User: A tyrosine flanked by a lysine and an aspartate sits in a loop of my target, UPF0102 protein E7359_03390 from Eubacteriales. What does this surface want from a nanobody?

Target: MNNHVVGILGEKLAVKYLKKNGYKILENNYKNKIGEIDIICLDKISKETVFIEVKSRETLAYGLPSEAVDFKKQKKIRDVASLYLLINKKYDDKVRFDVLEIVDKKIYNHIKYAF

Starting nanobody: EVQLVESGGGVVQPGGSLRLSCAASGFDSYIYPMYWYRQAAGIERELIASIKISGRTTYVDSVKGRFTISRDNSENTMYLQMNSLRAEDTGLYYCAKPEKFVFSGRPPPPLNELVWGQGTLVTVSS

The predicted pose of the binder on its target:
């Protein structure tokens, strides 16, 4: 299965997981002039607007650490999110940046406040 | 890569005016809240004005009505228009942005969580 198809499946699994766990999906594959965010959703319990980075892996095999989003990517995601909030007049919202890790077509970890 | 460069400071008589500039590079300043701080001799830096991503501005009481913060997004530059200057306005003026994106509402992050310019000196003297 090529990387494009794996990425699409991972994002679909993330959306299904989020809906099941009390999130409302606001955007899937959001893009603006600064860049893109995989998923934007509302945590219905905390009332936070959540920006999700989806990371797909084939295996937990030793040799590749399960690392947080690198600093450069974090900065990009934050800037994209800021423009989203500005465009949608949501600049007073509580927000959160999460990582969803998918391994072998399953949600492995949901890291809240990942950055 | 992220830089803030203040300019426009100088010597001015009481009652005079100055316009300070804060040129930003390495990021889009309009998607961050931005701040002006000043530091008088022997005193810790104090917040004097802020502008949120919404465009809303806030000022400390000592400058309210005299100072105006604004920004020009096309030039990636923030300004502080200072009118009716007083001797107590003398000090080093800094622009700042948060290291991380933060929301509007509450005060700016702690001083060690801000990105600073080099400062521009304002002297108000007879």
């Amino acid at each position: 299965m090529n990387n494009h198809v794996v990425g699409i499946l991972g994002e679909k699994l993330a959306v299904k997981y989020l809906k099941k766990n009390g999130y409302k999906i606001l955007e899937n594959n959001y893009k603006n002039k600064i860049g893109e965010i995989d998923i934007i959703c509302l945590d219905k319990i905390s009332k936070e607007t959540v920006f999700i980075e989806v990371k797909s892996r084939e295996t937990l095999a030793y040799g590749l650490p399960s690392e947080a989003v690198d600093f450069k990517k974090q900065k990009k995601i934050r800037d994209v999110a800021s423009l989203y909030l500005l465009i949608n007049k949501k600049y007073d919202d509580k927000v959160r940046f999460d990582v969803l890790e998918i391994v072998d077509k399953k949600i492995y970890n949901h890291i809240k406040y990942a950055f | 890569e992220v830089q803030l460069v203040e300019s426009g400071g100088g010597v001015v008589q009481p009652g005079g005016s100055l316009r300070l500039s804060c040129a930003a590079s390495g990021f889009d300043s309009y998607i961050y809240p931005m701040y002006w701080y000043r530091q008088a001799a022997g005193i810790e830096r104090e917040l004097i004005a802020s502008i949120k991503i919404s465009g809303r501005t806030t000022y400390v009481d000592s400058v309210k009505g005299r100072f105006t913060i604004s920004r020009d997004n096309s030039e990636n530059t923030m300004y502080l228009q200072m009118n009716s200057l007083r001797a107590e306005d003398t000090g080093l003026y800094y622009c700042a942005k948060p290291e991380k994106f933060v929301f509007s509402g509450r005060p700016p992050p702690p001083l060690n969580e801000l990105v600073w310019g080099q400062g521009t000196l304002v002297t108000v003297s007879s």

Expert: That is target Tyr91, numbering each chain sequentially rather than by an antibody scheme. Every structure and binding effect discussed here is computed, not measured. The starting nanobody is the first incumbent, the best design so far, and it has no reliable placement on the target.

User: Is it predicted to bind better with p.Ile31Arg in CDR1 and p.Phe103Trp in CDR3?

Expert: No, predicted binding is worse. The mutant has no reliable placement either, so contacts cannot say why.

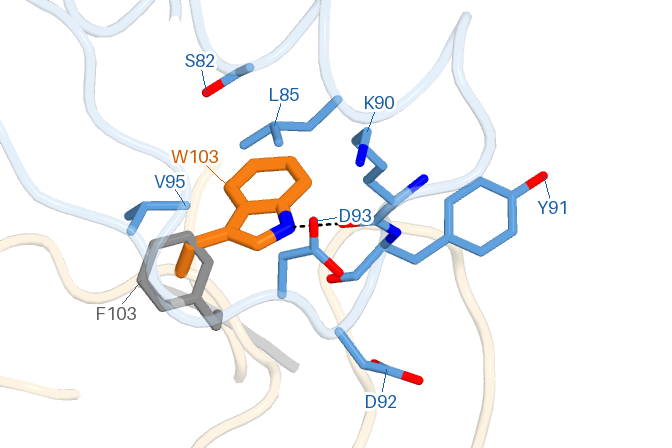
The p.Phe103Trp swap, old side chain gray and new orange, with target residues including Leu85, Tyr91 and Val95 in blue. These views use one predicted model apiece and draw its polar contacts as dashes; some don't hold up in repeat predictions, and the text doesn't count them.

User: Do p.Phe27Arg, p.Tyr30Met and p.Tyr32Glu in CDR1, plus p.Phe101Tyr in CDR3, damage the interface?

Expert: Yes, binding is predicted to suffer. CDR1 gives up aromatic rings, which often supply binding surface, but with the pose unresolved that explanation is a guess.

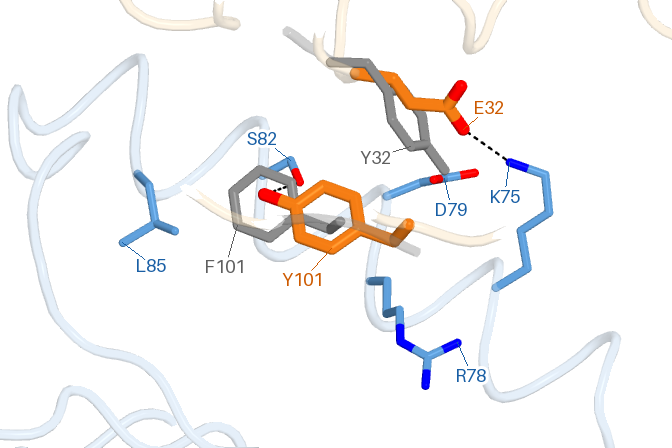
The p.Phe101Tyr and p.Tyr32Glu swaps, with target Arg78, Asp79 and Leu85.

User: What is the expected affinity change for p.Tyr30Phe and p.Ile31Val, with p.Ser54Thr in CDR2 and p.Gly105Arg in CDR3?

Expert: A predicted decrease. There is still no dependable pose, and no single swap can be blamed.

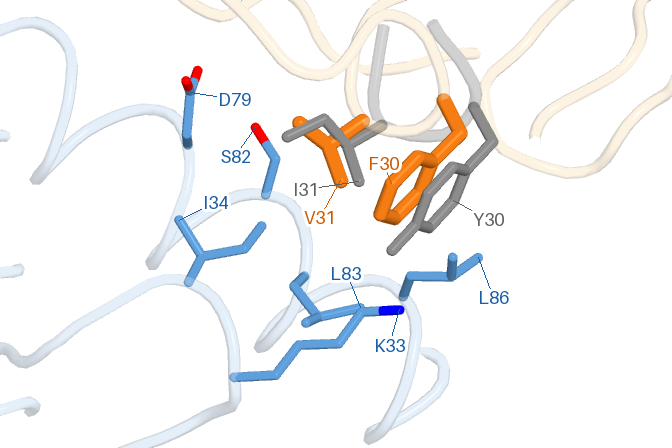
The p.Ile31Val and p.Tyr30Phe swaps, with target Lys33, Leu83 and Leu86.

User: Is modelled binding better with p.Lys100Gly alone, in CDR3?

Expert: No, it is computed to be worse. Glycine removes a positive charge and loosens the backbone, but no trustworthy contacts show whether either matters. The start remains the incumbent.

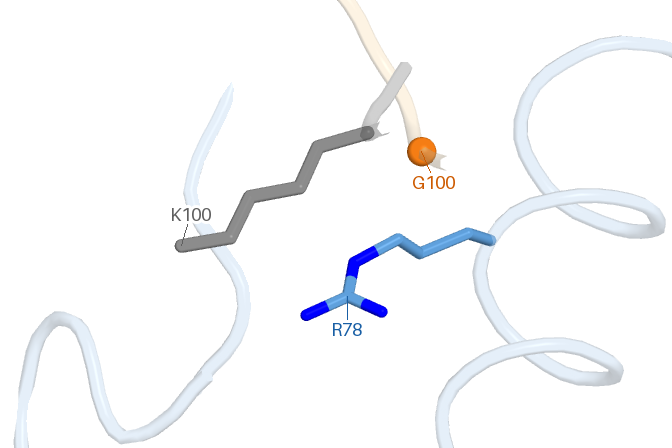
The p.Lys100Gly swap, with target Arg78.

User: Can you tell me whether p.Gly26Gln in CDR1 with p.Phe103Met harms the interface?

Expert: Yes, modelled binding suffers. The nanobody's position remains uncertain, leaving the cause open.

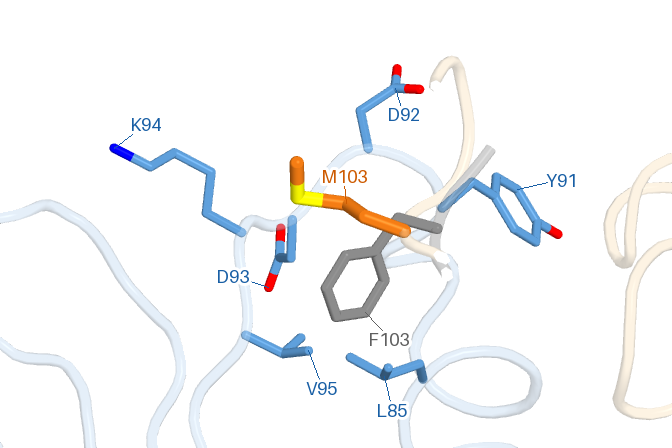
The p.Phe103Met swap, with target Leu85, Tyr91 and Val95.

User: How is affinity expected to change with p.Phe103Pro and p.Gly105Arg?

Expert: An increase is predicted, and this mutant becomes the incumbent. A credible pose appears, with binder Pro103 against target Val95 and binder Arg105 along target Asp92 and Lys94. Proline may stiffen CDR3 into a useful shape, while arginine may suit the target loop's aspartates. Neither swap is isolated, and p.Gly105Arg also occurs in an earlier losing mutant.

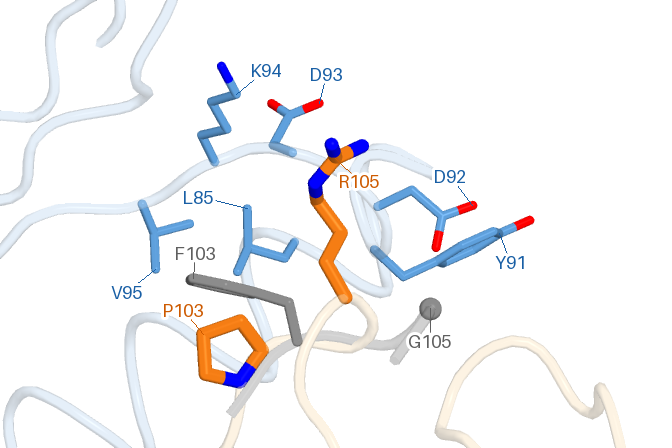
The p.Phe103Pro and p.Gly105Arg swaps, with target Asp92, Lys94 and Val95.

User: Is this incumbent predicted to bind better with p.Tyr30Leu, p.Tyr32Phe, p.Ile53Val and p.Arg56Gln?

Expert: Binder Tyr30 hydrogen-bonds to target Lys33 and touches Leu86, while binder Tyr32 hydrogen-bonds to target Asp79. In CDR2, Ile53 meets target Tyr91 and Arg56 forms a salt bridge with target Asp92. With the swaps, predicted binding is far worse, and the pose becomes unreliable. Removing the tyrosine hydroxyls and the arginine's charge plausibly strips away polar anchors.

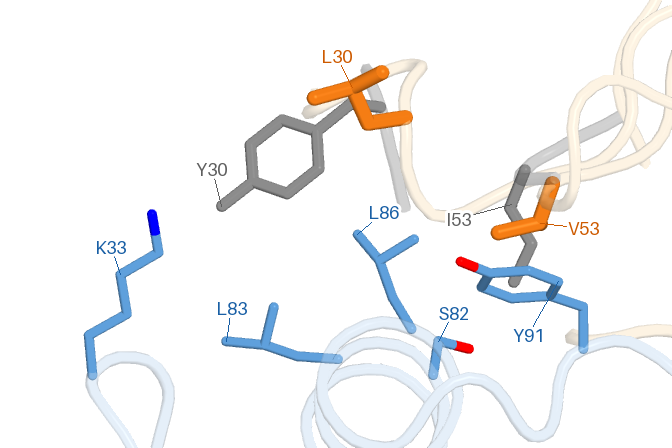
The p.Ile53Val and p.Tyr30Leu swaps, with target Lys33, Leu86 and Tyr91.

User: Would p.Ile31Trp, p.Ser54Thr, p.Ser104Tyr and p.Arg105Glu damage the interface?

Expert: Binder Ile31 rests on the target helix at Asp79 and Leu83, its backbone hydrogen-bonded to Ser82. At the target loop, binder Ser54 touches Tyr91, binder Ser104 grazes Tyr91 and Asp92, and binder Arg105 lies along Asp92 and Lys94. Binding is predicted to suffer badly, and no clear pose survives. Tryptophan may crowd the helix, and glutamate may repel target Asp92.

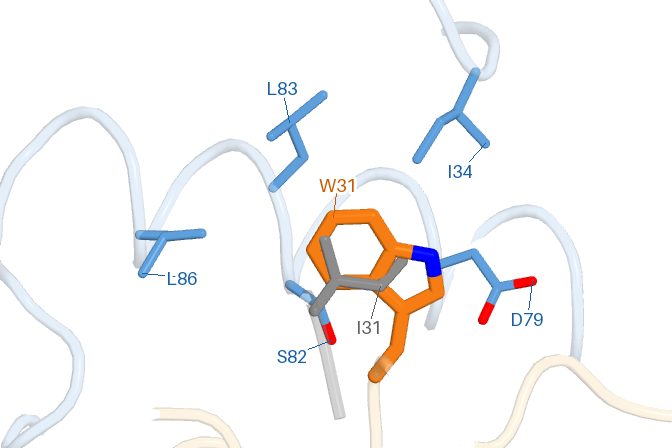
The p.Ile31Trp swap, with target Asp79, Ser82 and Leu83.

User: Starting from those same contacts, what is the expected affinity change for p.Ile31Trp, p.Ser54Glu, p.Ser104Asp and p.Arg105Lys?

Expert: A large predicted decrease, again without a settled pose. Keeping binder position 105 positive is not enough. The shared Trp31 is a suspect, though it never appears alone.

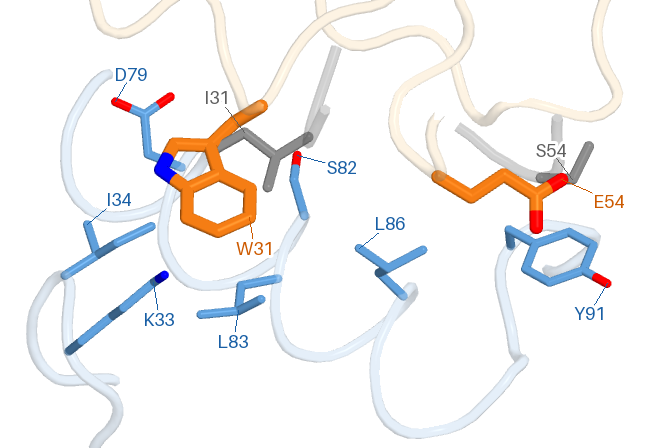
The p.Ile31Trp and p.Ser54Glu swaps, with target Leu83, Leu86 and Tyr91.

User: Is computed binding better with p.Asp28Tyr and p.Arg106Gln?

Expert: Asp28 in CDR1 only brushes target Lys33 and Ile34, and Arg106 in CDR3 has no lasting contact. Yes, predicted binding is better, and both swaps join the incumbent. Binder Tyr28 lies against target Ile34, while Gln106 stays unengaged. A ring probably suits that hydrophobic side chain better than a carboxylate does, although an indirect contribution from Gln106 is possible.

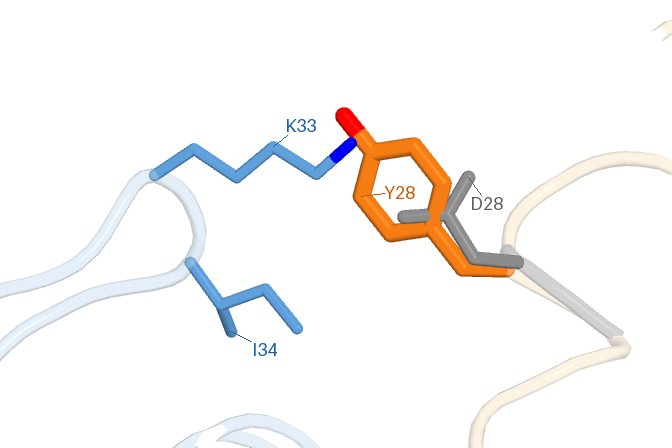
The p.Asp28Tyr swap, with target Lys33 and Ile34.

User: Do p.Tyr30Trp and p.Ser54Trp hurt the interface?

Expert: Binder Tyr30 still bonds to target Lys33 and touches Leu86, and binder Ser54 sits against target Tyr91. Yes, computed binding suffers greatly, and the placement turns uncertain. The lost hydroxyl, crowding by the bulky indoles, or both could be responsible.

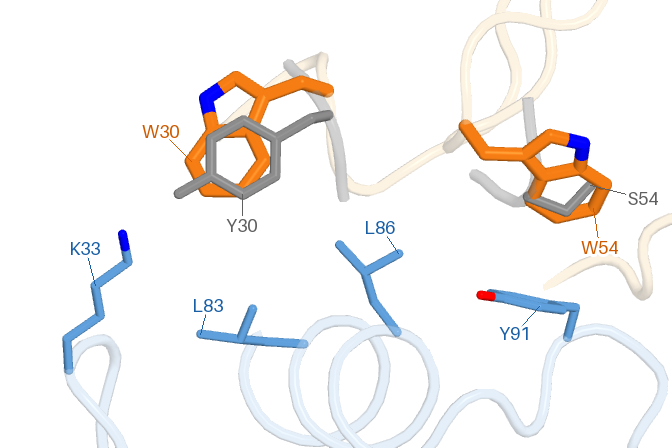
The p.Tyr30Trp and p.Ser54Trp swaps, with target Lys33, Leu86 and Tyr91.

User: What is expected to happen to affinity with p.Ile31Leu and p.Glu99Arg?

Expert: Binder Ile31 contacts target Asp79, Ser82 and Leu83, whereas Glu99 in CDR3 has no regular target partner. A large decrease is expected. Binder Leu31 keeps those neighbours and makes a backbone hydrogen bond to Ser82, and Arg99 remains unengaged. However, binder Tyr30 loses its bond to target Lys33. Leucine's different branching may shift CDR1, though the charge reversal could also matter.

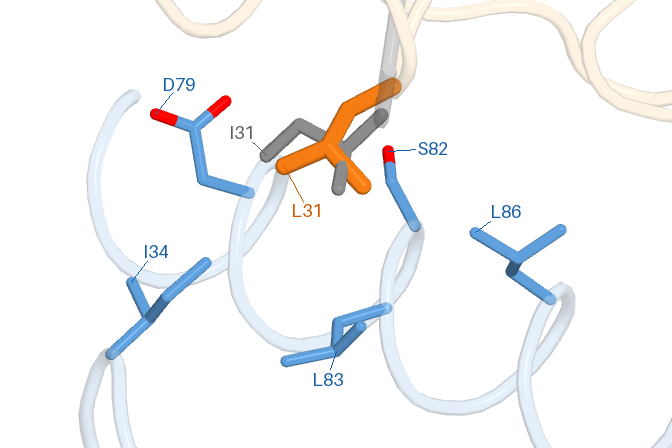
The p.Ile31Leu swap, with target Asp79, Ser82 and Leu83.

User: Is the nanobody predicted to bind better with p.Ile53Val and p.Arg105Ser?

Expert: Binder Ile53 leans on target Tyr91, and binder Arg105 on target Asp92. No, predicted binding is about the same, so the incumbent stays. Val53 meets target Leu86 instead, Ser105 loses steady contact, and the backbone of binder Phe101 gains a hydrogen bond to target Arg78. Gains and losses may cancel.

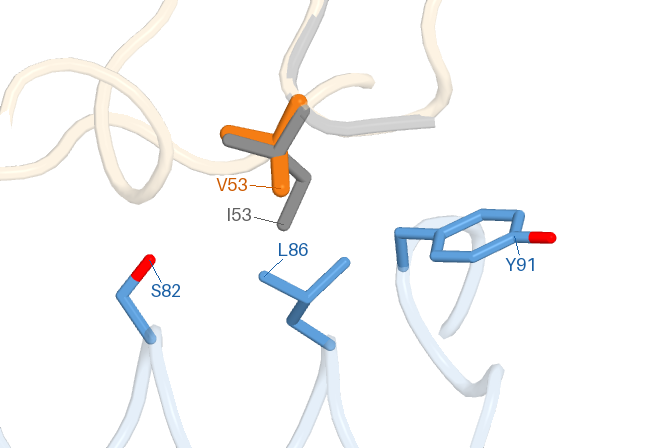
The p.Ile53Val swap, with target Ser82, Leu86 and Tyr91.

User: Is the interface damaged by p.Tyr30Phe, p.Ile31Val, p.Ser54Thr and p.Asn112Asp?

Expert: Binder Tyr30 holds target Lys33 and Leu86, binder Ile31 sits on the helix, and binder Ser54 touches target Tyr91. Asn112 in CDR3 has no stable contact. Yes, binding is predicted to suffer severely. Phe30 touches target Lys33 but lacks the bonding hydroxyl and leaves Leu86, while Val31 drops target Asp79. Thr54 keeps its contact and Asp112 adds none. The CDR1 losses seem to outweigh binder Ile53 reaching target Leu86 and binder Ser104 bonding to target Asp92.

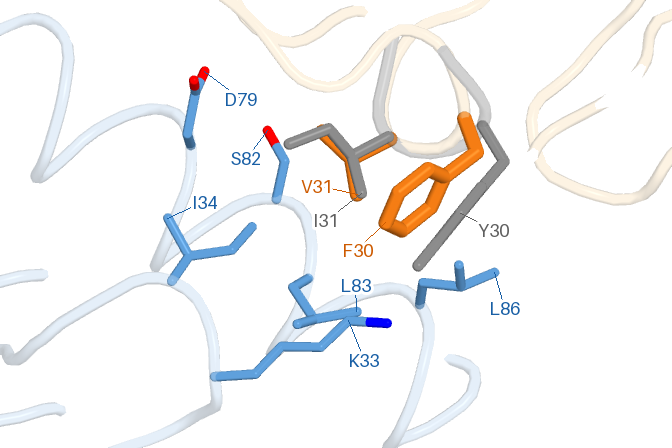
The p.Ile31Val and p.Tyr30Phe swaps, with target Lys33, Asp79 and Leu86.

User: What affinity change is expected from p.Glu99Arg with p.Phe101His?

Expert: Binder Glu99 has no steady partner, and binder Phe101 covers target Leu85 and Val95. No change to speak of is predicted, so neither swap is kept. His101 retains those contacts and hydrogen-bonds to the backbone of target Asp93, while Arg99 skims target Arg78. Either ring seems to serve. The apparent tolerance of Arg99 also points toward Leu31 as the trouble in their earlier pairing.

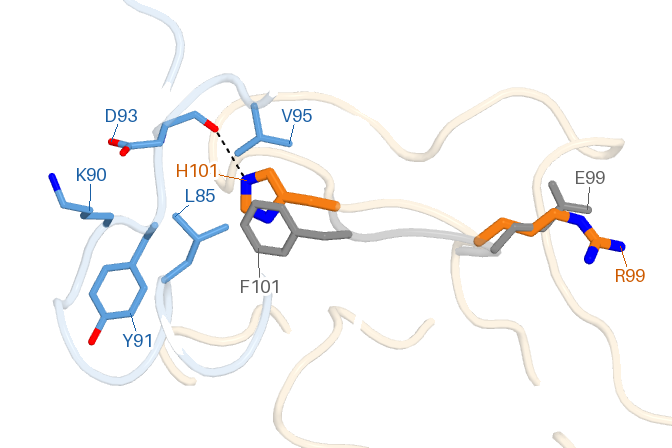
The p.Phe101His and p.Glu99Arg swaps, with the old binder overlaid on the new pose beside target Leu85, Asp93 and Val95.

User: Does p.Ile53Met alone give better predicted binding?

Expert: Binder Ile53 touches target Tyr91. Yes, modelled binding is better, making this the incumbent. Met53 spans target Leu86 and Tyr91, and binder Tyr32 gains contact with target Ser82. The longer, flexible side chain probably fills the space between helix and loop better than branched isoleucine or valine.

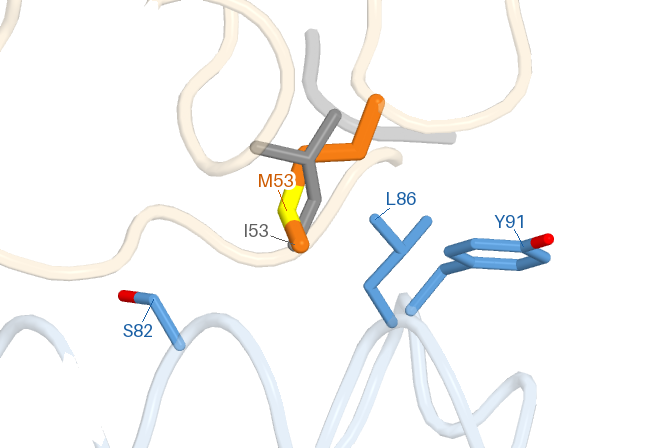
The p.Ile53Met swap, with target Ser82, Leu86 and Tyr91.

User: Would p.Pro33Ser, p.Thr57Ile, p.Lys100Gly and p.Ser104Asp harm the interface?

Expert: Pro33 in CDR1 and Thr57 in CDR2 make no persistent contact. Binder Lys100 presses against target Arg78, positive beside positive. Binder Ser104 hydrogen-bonds to target Asp92 through side chain and backbone, and pairs backbones with target Tyr91.

No, binding is predicted to benefit, and this mutant becomes the incumbent. Gly100 only grazes target Arg78. Asp104 loses the side-chain bond but keeps the backbone ones and settles against target Tyr91. Ser33 and Ile57 stay unengaged, while target Ser82 gains a backbone hydrogen bond from binder Ile31 and contact with binder Met53. Relief of charge repulsion may help, but the swaps come together, and p.Lys100Gly alone is unfavourable in the starting design, so any benefit seems to depend on context.

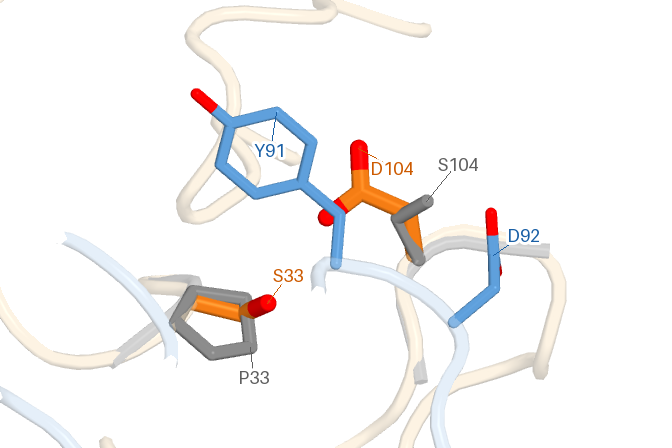
The p.Ser104Asp and p.Pro33Ser swaps, with target Tyr91 and Asp92.

User: Which design is best overall?

Expert: This incumbent, which has a confidently modelled interface and far better predicted binding than the start. It carries p.Asp28Tyr, p.Pro33Ser, p.Ile53Met, p.Thr57Ile, p.Lys100Gly, p.Phe103Pro, p.Ser104Asp, p.Gly105Arg and p.Arg106Gln.

Its sequence is: EVQLVESGGGVVQPGGSLRLSCAASGFYSYIYSMYWYRQAAGIERELIASIKMSGRITYVDSVKGRFTISRDNSENTMYLQMNSLRAEDTGLYYCAKPEGFVPDRQPPPPLNELVWGQGTLVTVSS

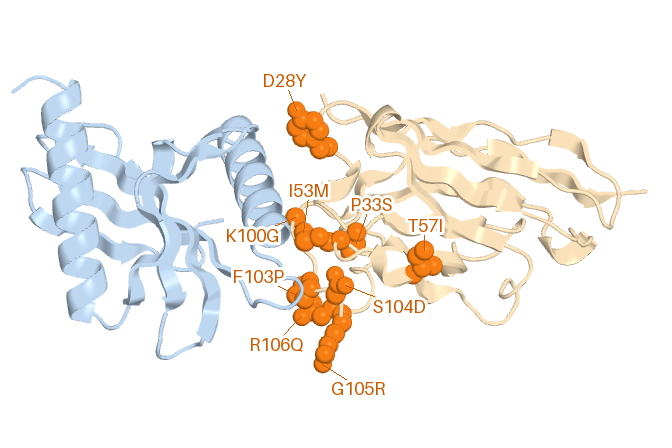
The whole final complex, target pale blue and binder pale orange, with side chains that differ from the start as orange spheres.

User: So what does this target want from a binder?

Expert: In CDR1, the predictions favor a ring at 28 against target Lys33 and Ile34, tyrosines at 30 and 32 bonding to target Lys33 and Asp79 respectively, and isoleucine at 31 on the helix. In CDR2, they favor flexible, hydrophobic Met53 across target Ser82, Leu86 and Tyr91, with small Ser54 beside it.

In CDR3, they favor a ring at 101 over target Leu85 and Val95, proline at 103, and a backbone at 104 that bonds to target Tyr91 and Asp92. Binder Arg105 ends up in a salt bridge with target Asp92, although serine is tolerated there in one mutant.

They argue against removing the hydroxyl of binder Tyr30, reshaping Ile31 or enlarging Ser54, and more tentatively against a positive side chain pressed onto target Arg78. Most of these lessons come from combined swaps, and Met53 is the only predicted gain isolated on its own.